Q: The target is a Rieske (2Fe-2S) protein from Acidicapsa, possibly just one domain of it, and the binder is a nanobody.

Target sequence: MPELVRICAEAELPREGEVCEMADGALCVARVNGEIAVMSNVCPHNEGPLGQGMVEDGRVVCPYHGWAFDVKTGAALHNPTARVPIFEAVVRDGQLLVRPPERPE

Starting nanobody: QVQLQESGGGLVQAGGSLRLSCAASGYILIISKTGWYRQAPGKEREFVAAITAGGTTKYADSVKGRFTISRDNAKNTVYLQMNSLKPEDTAVYYCAARLINEKEYGYWGQGTQVTVSS

Backbone model:
Amino acid sequence: MPELVRICAEAELPREGEVCEMADGALCVARVNGEIAVMSNVCPHNEGPLGQGMVEDGRVVCPYHGWAFDVKTGAALHNPTARVPIFEAVVRDGQLLVRPPERPE
Amino acid sequence: QVQLQESGGGLVQAGGSLRLSCAASGYILIISKTGWYRQAPGKEREFVAAITAGGTTKYADSVKGRFTISRDNAKNTVYLQMNSLKPEDTAVYYCAARLINEKEYGYWGQGTQVTVSS
């Protein structure tokens, strides 16, 4: 099972309603309704960098074509079969820690 | 665990081209950077090219303008397009992956031989 991995200090986390890239562009990190959400940075539509987009209505919006993804499920708003992998995330002892989703065989 | 498998090596005349592939499997969502290194007999392993998860690339001076690194996320594969090959490019080429929050490459493929004849 994947272990929790330290990503950054809490002070580096985005403010409410903001999104950013982490881990050399592997991760998109957002703060939505006071909680940190972490997902893969690659939009499943055309590989747009989600962390360069924005948060709108509680969703991360890709900068390329505006696809919006639910931060808890990763599901695209208007394309329900498209999903972004969501990482378990916790802030502990001043650090953001994440666990990648298990990738079944 | 991440596994890497190189392919695409072979024998080519100087001036020719080859495309190497590095296919990744396992927990690939945690790869932050993938690189190519090469080692000729009797020489130290040297950096060739790298690409980050965000798409940023870097090249050794000796290959700039001739080699291009790219990624296909749908196939979980990183490519090295090698053009205008020279005998000096002859080496075993290794793919390497670095995970999120790591400073060094922790996963390496077994290598693929590239031989460039005069």

How does this design sit?

A: All structures and effects here are computed, not measured, with each outcome resting on a modelled interface score. Residues are numbered sequentially, without an antibody scheme.

In the nanobody's CDR1, Gly26 makes a backbone hydrogen bond to target Arg103, Tyr27 lies against Pro2 and Glu102, Leu29 against Pro85 and Pro101, and Ile30 against Pro100. In CDR2, Ala53 touches target Ala26, and Gly54 bonds backbone to backbone with Asp24. Framework Asn73 hydrogen-bonds to target Glu47. In CDR3, Arg98 forms a salt bridge with target Asp24, Ile100 meets Val5, Ile7 and Ala23, and Asn101 rests on Val5. This design is the first baseline.

Q: What does Ser32Trp do in CDR1?

A: Predicted binding is reduced. Serine only grazes target Ala23 and Asp24, and with tryptophan the nanobody has no reliable placement. The large indole probably cannot fit beside that loop.

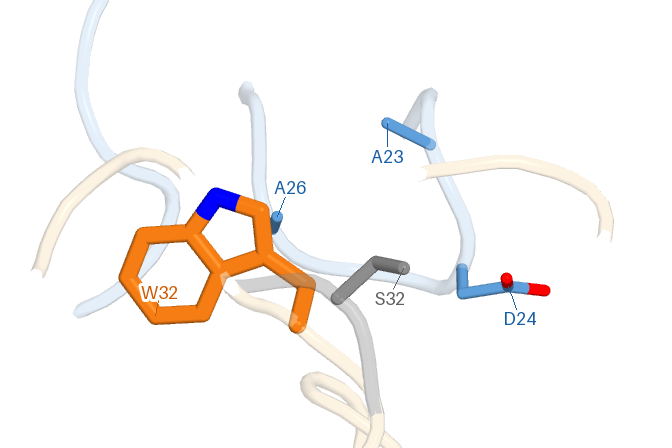
Ser32Trp laid onto the baseline pose near target Ala23, Asp24 and Ala26, with the old side chain gray, the new one orange and target residues blue. The close-ups each come from a single predicted structure, whose polar contacts are dashed; only those that persist from model to model count as bonds in the text.

Q: And Gly54Gln in CDR2?

A: The modelled interaction gets weaker. Glycine's backbone pairs with that of target Asp24, whereas glutamine leaves the pose uncertain. The pairing may need a backbone shape that glycine adopts most easily.

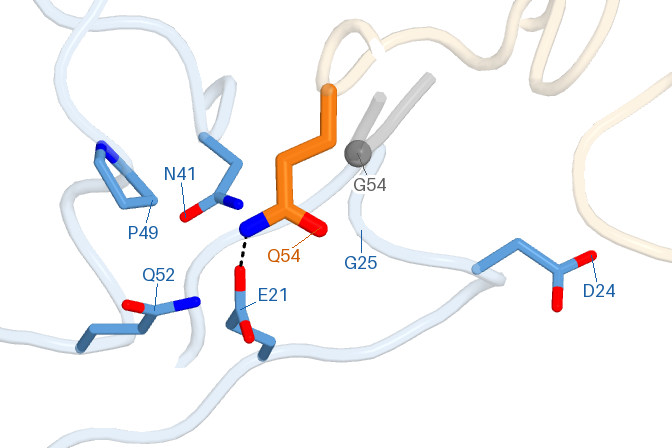
Gly54Gln with target Glu21, Asp24 and Gly25.

Q: How does Gly26Glu fare in CDR1?

A: It is expected to hurt. Glutamate could in principle pair with target Arg103, which glycine binds through its backbone, but no dependable pose emerges. A nearby opposite charge does not guarantee a salt bridge.

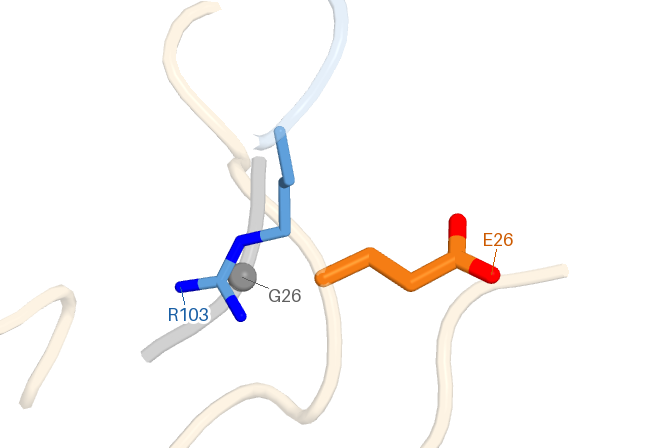
Gly26Glu with target Arg103.

Q: What about Gly26Pro?

A: That design is inferior by the score. The backbone bond to target Arg103 gives way to an uncertain placement. Proline and glutamate both restrict the backbone more than glycine, so this position may need flexibility.

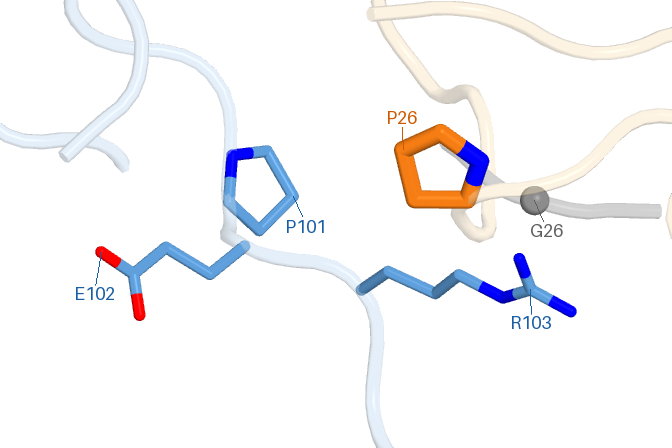
Gly26Pro with target Pro101, Glu102 and Arg103.

Q: What comes of Ile31Met in CDR1?

A: Predicted binding falls. Isoleucine merely brushes target Ala26, yet the methionine design has no settled pose. So faint a contact explains little, though the branched side chain might support the loop's shape.

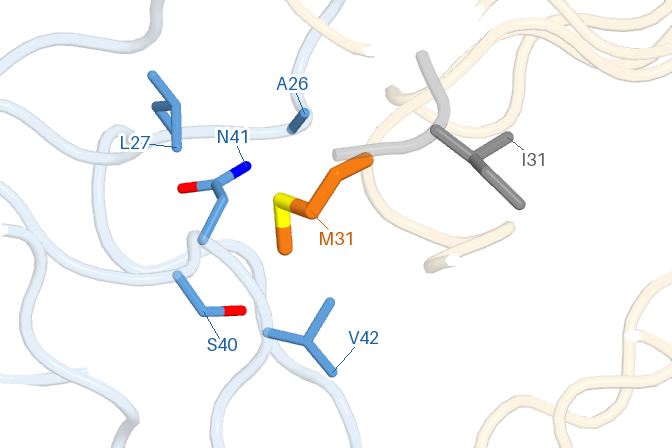
Ile31Met laid onto the baseline pose near target Ala26, Leu27 and Val42.

Q: And Ile28Phe in the same loop?

A: The substitution is expected to hurt. Isoleucine has no consistent contact with the target, and phenylalanine leaves the docking in doubt. No lost contact accounts for this; perhaps the ring crowds CDR1.

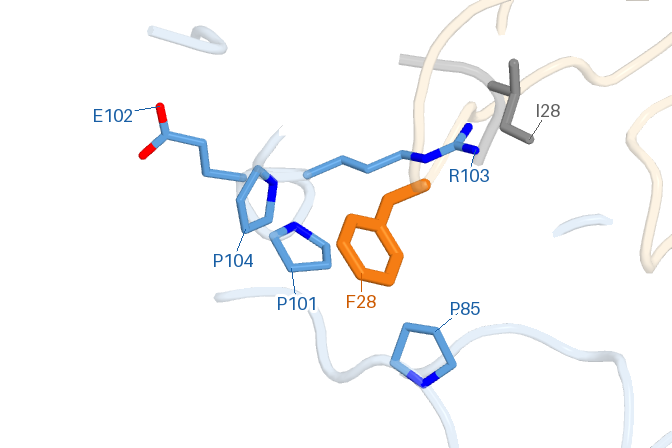
Ile28Phe laid onto the baseline pose near target Pro101, Arg103 and Pro104.

Q: What happens with Ala53Asn in CDR2?

A: The modelled interaction weakens. Alanine's methyl group rests on target Ala26, while asparagine yields no trustworthy pose. A larger, polar group probably suits this close nonpolar contact poorly.

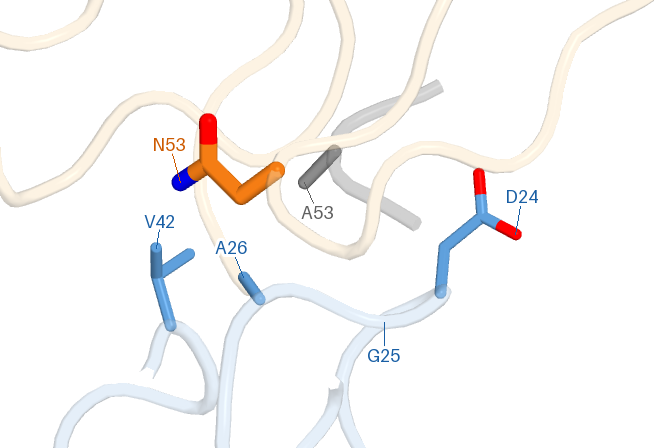
Ala53Asn with target Asp24, Gly25, Ala26 and Val42.

Q: How does Gly54Leu compare with the baseline?

A: It is inferior by the score. Glycine's backbone bond to target Asp24 again gives way to an unresolved pose. Since polar glutamine and nonpolar leucine both hurt, the likely obstacle is space or backbone geometry.

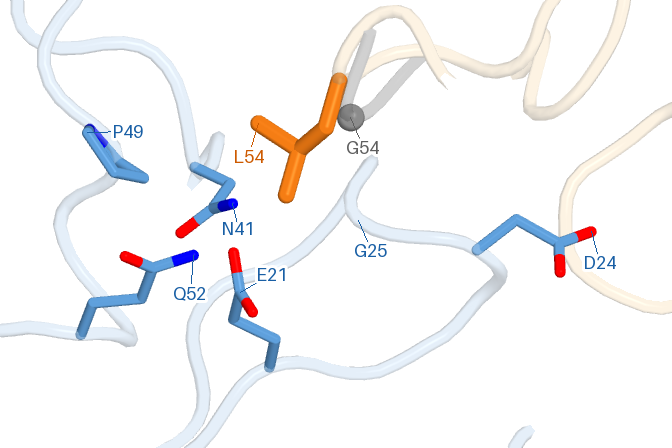
Gly54Leu with target Glu21, Asp24 and Gly25.

Q: What does Ile30Asn do in CDR1?

A: Predicted binding is essentially unchanged, so the baseline stays. Asparagine lies against target Pro100 as isoleucine does, suggesting that this contact alone does not require a hydrophobic side chain.

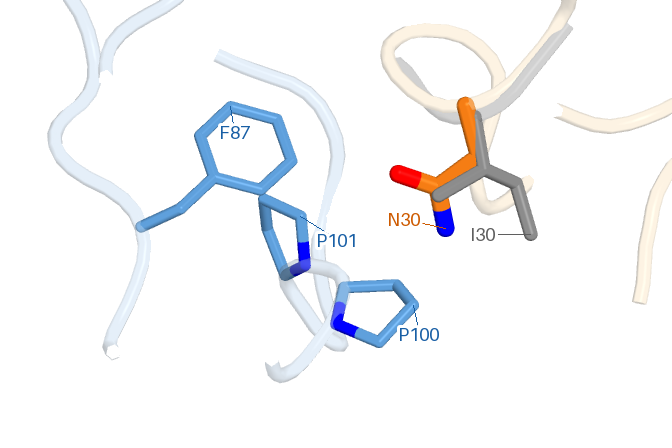
Ile30Asn with target Phe87, Pro100 and Pro101.

Q: And Ile30Met?

A: Predicted binding is improved, and this becomes the baseline. Methionine keeps target Pro100 and also reaches Val5. Meanwhile, nanobody Ile100 trades target Val5 and Ile7 for Ala26 and Leu27. The longer, flexible chain plausibly covers nonpolar surface that neither isoleucine nor asparagine reaches.

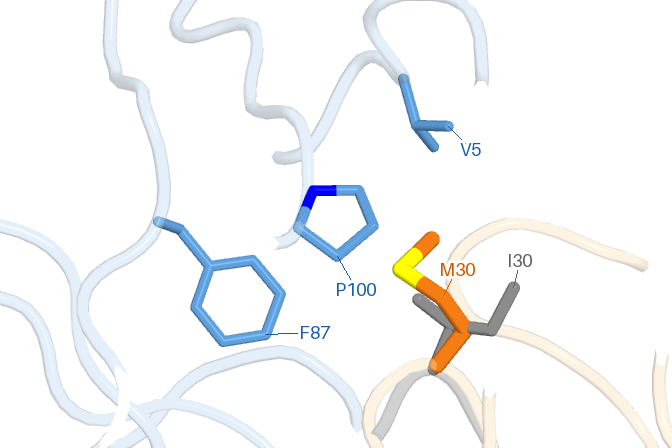
Ile30Met with target Val5, Phe87 and Pro100.

Q: What about Ile100Leu in CDR3?

A: The modelled interaction is about as strong, and the substitution is not kept. Isoleucine touches target Ala23, Ala26 and Leu27. Leucine retains only Leu27 but adds Ile7, which nanobody Asn101 now also meets. The gains and losses seem to cancel.

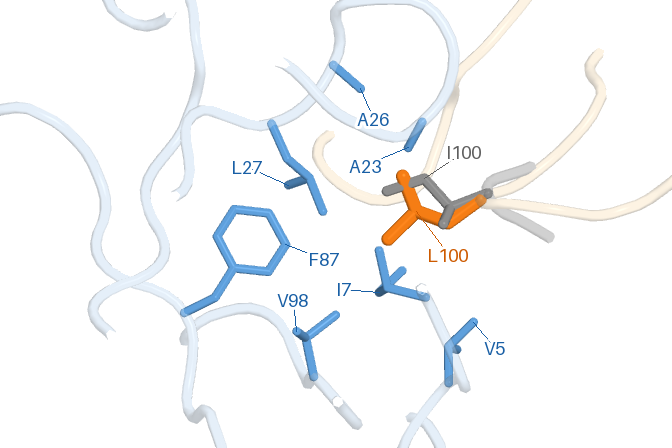
Ile100Leu with target Ile7, Ala23, Ala26 and Leu27.

Q: How does Asn101Val fare beside it?

A: Predicted binding is sharply reduced. Asparagine rests on target Val5 and, in this baseline, hydrogen-bonds to the backbone of Arg6. Valine gives no credible pose. Its side chain cannot hydrogen-bond, and its branching may also strain the loop.

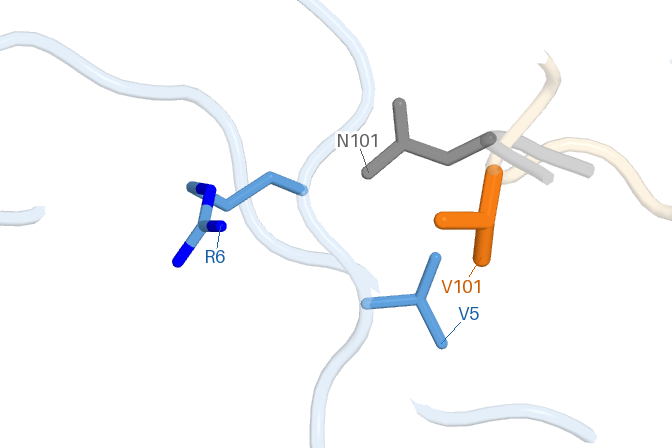
Asn101Val with target Val5 and Arg6.

Q: What is the effect of Ile100Val?

A: The design is superior by the score and becomes the baseline. Valine keeps target Ala23 and Leu27 and exchanges Ala26 for Ile7. Elsewhere, nanobody Tyr27 gains target Pro100, Ser32 settles against Ala23, and Met30 moves from Val5 to Phe87, while Asn101 loses its bond to Arg6. Being smaller than isoleucine or leucine, valine may let CDR1 seat more closely.

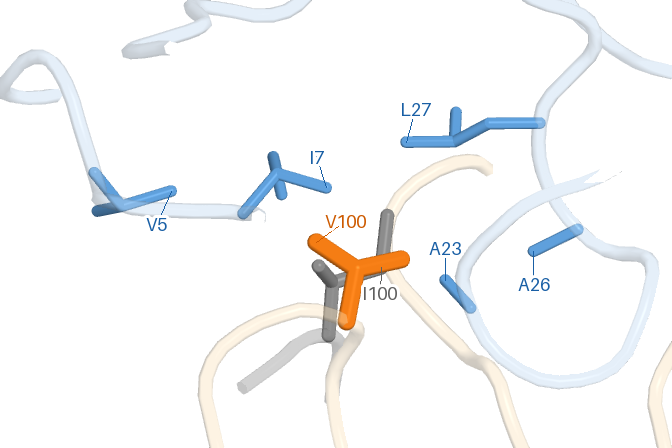
Ile100Val with target Ile7, Ala23, Ala26 and Leu27.

Q: What do Ile28Val/Tyr105Phe do together?

A: The modelled interaction gets stronger, and both are carried forward. Neither position, in CDR1 and CDR3 respectively, touches the target consistently before or after. Contacts therefore do not explain the gain, and neither substitution can be credited alone.

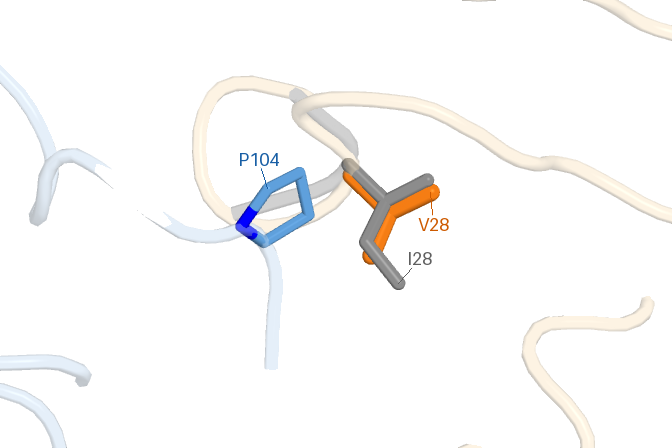
Ile28Val with target Pro104.

Q: What does Asn101Val do on this baseline?

A: It is expected to hurt greatly, again leaving no reliable pose. Here asparagine only touches target Val5, so losing the Arg6 bond cannot explain both results. A role in shaping CDR3 would fit both.

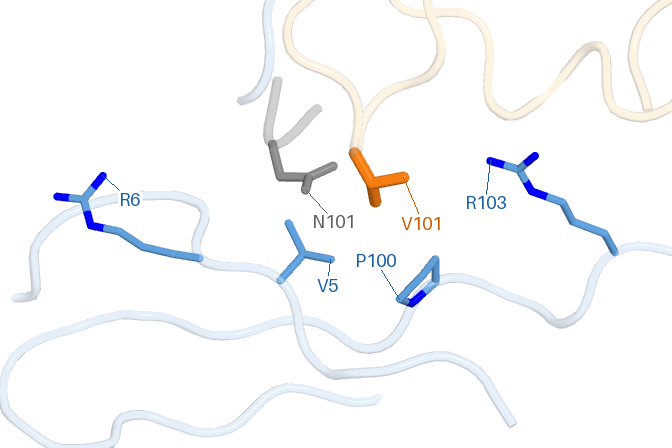
Asn101Val with target Val5, Arg6, Pro100 and Arg103.

Q: And Tyr27Phe in CDR1?

A: The modelled interaction becomes much weaker. Tyrosine lies against target Pro2 and Pro100, and aromatic rings generally stack well on proline, yet phenylalanine leaves the placement doubtful. The missing hydroxyl apparently matters, although the contacts do not show why.

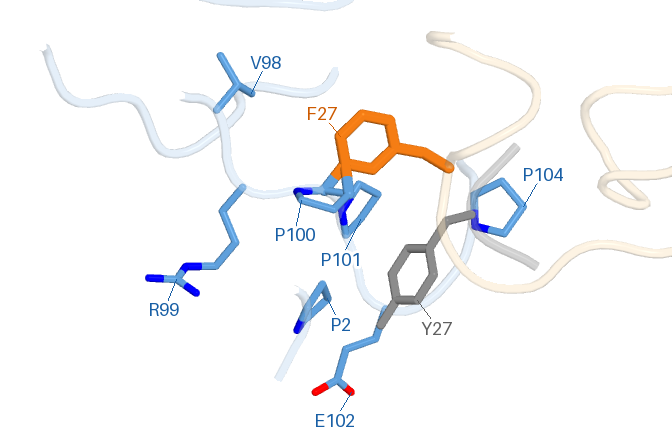
Tyr27Phe with target Pro2, Pro100 and Glu102.

Q: What about Lys58Glu in CDR2?

A: It is expected to help and joins the baseline. The charge is reversed, but neither lysine nor glutamate makes a lasting contact with the target, so the interface offers no direct explanation.

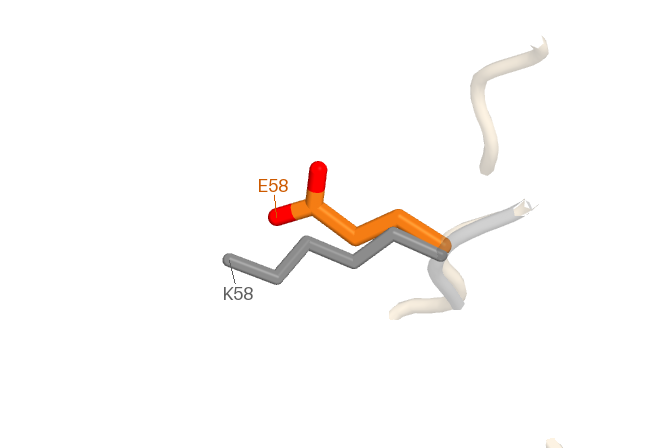
Lys58Glu, with no target residue close enough to be drawn.

Q: Which design is best overall?

A: The one carrying Ile28Val/Ile30Met/Lys58Glu/Ile100Val/Tyr105Phe. Its predicted binding is far better than at the start, and its interface is modelled with confidence.

Final nanobody: QVQLQESGGGLVQAGGSLRLSCAASGYVLMISKTGWYRQAPGKEREFVAAITAGGTTEYADSVKGRFTISRDNAKNTVYLQMNSLKPEDTAVYYCAARLVNEKEFGYWGQGTQVTVSS

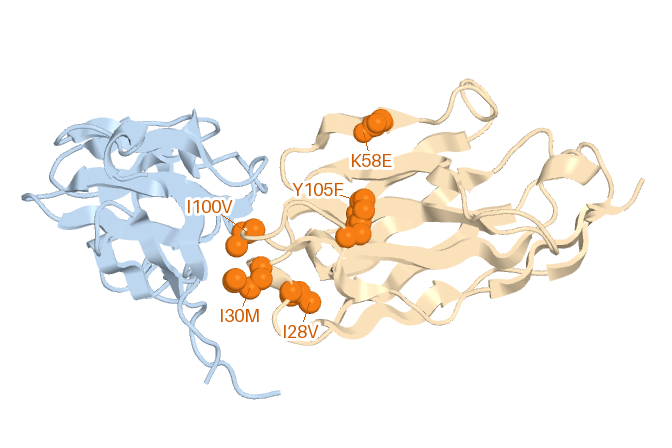
The final complex, with the target pale blue, the nanobody pale orange and side chains that differ from the start as orange spheres.

Q: What does this target want from a binder?

A: The predictions favor fitted nonpolar contacts alongside a polar anchor at target Asp24. CDR1 covers the proline-rich surface: Tyr27, with its hydroxyl intact, on target Pro2 and Pro100, Leu29 on Pro85, Phe87 and Pro101, and flexible Met30 on Phe87 and Pro100. In CDR3, compact Val100 suits target Ile7, Ala23 and Leu27, while asparagine is preferred to valine at 101, beside target Val5. Target Asp24 takes a salt bridge from nanobody Arg98, packing from Thr52, and backbone bonds from small Ala53 and Gly54.

The predictions disfavor replacing the nanobody's Gly26 or Gly54, adding bulk at 28, 32 or 53, and putting methionine at 31. They also favor Glu58 and the Val28/Phe105 pair, for reasons the contacts leave open.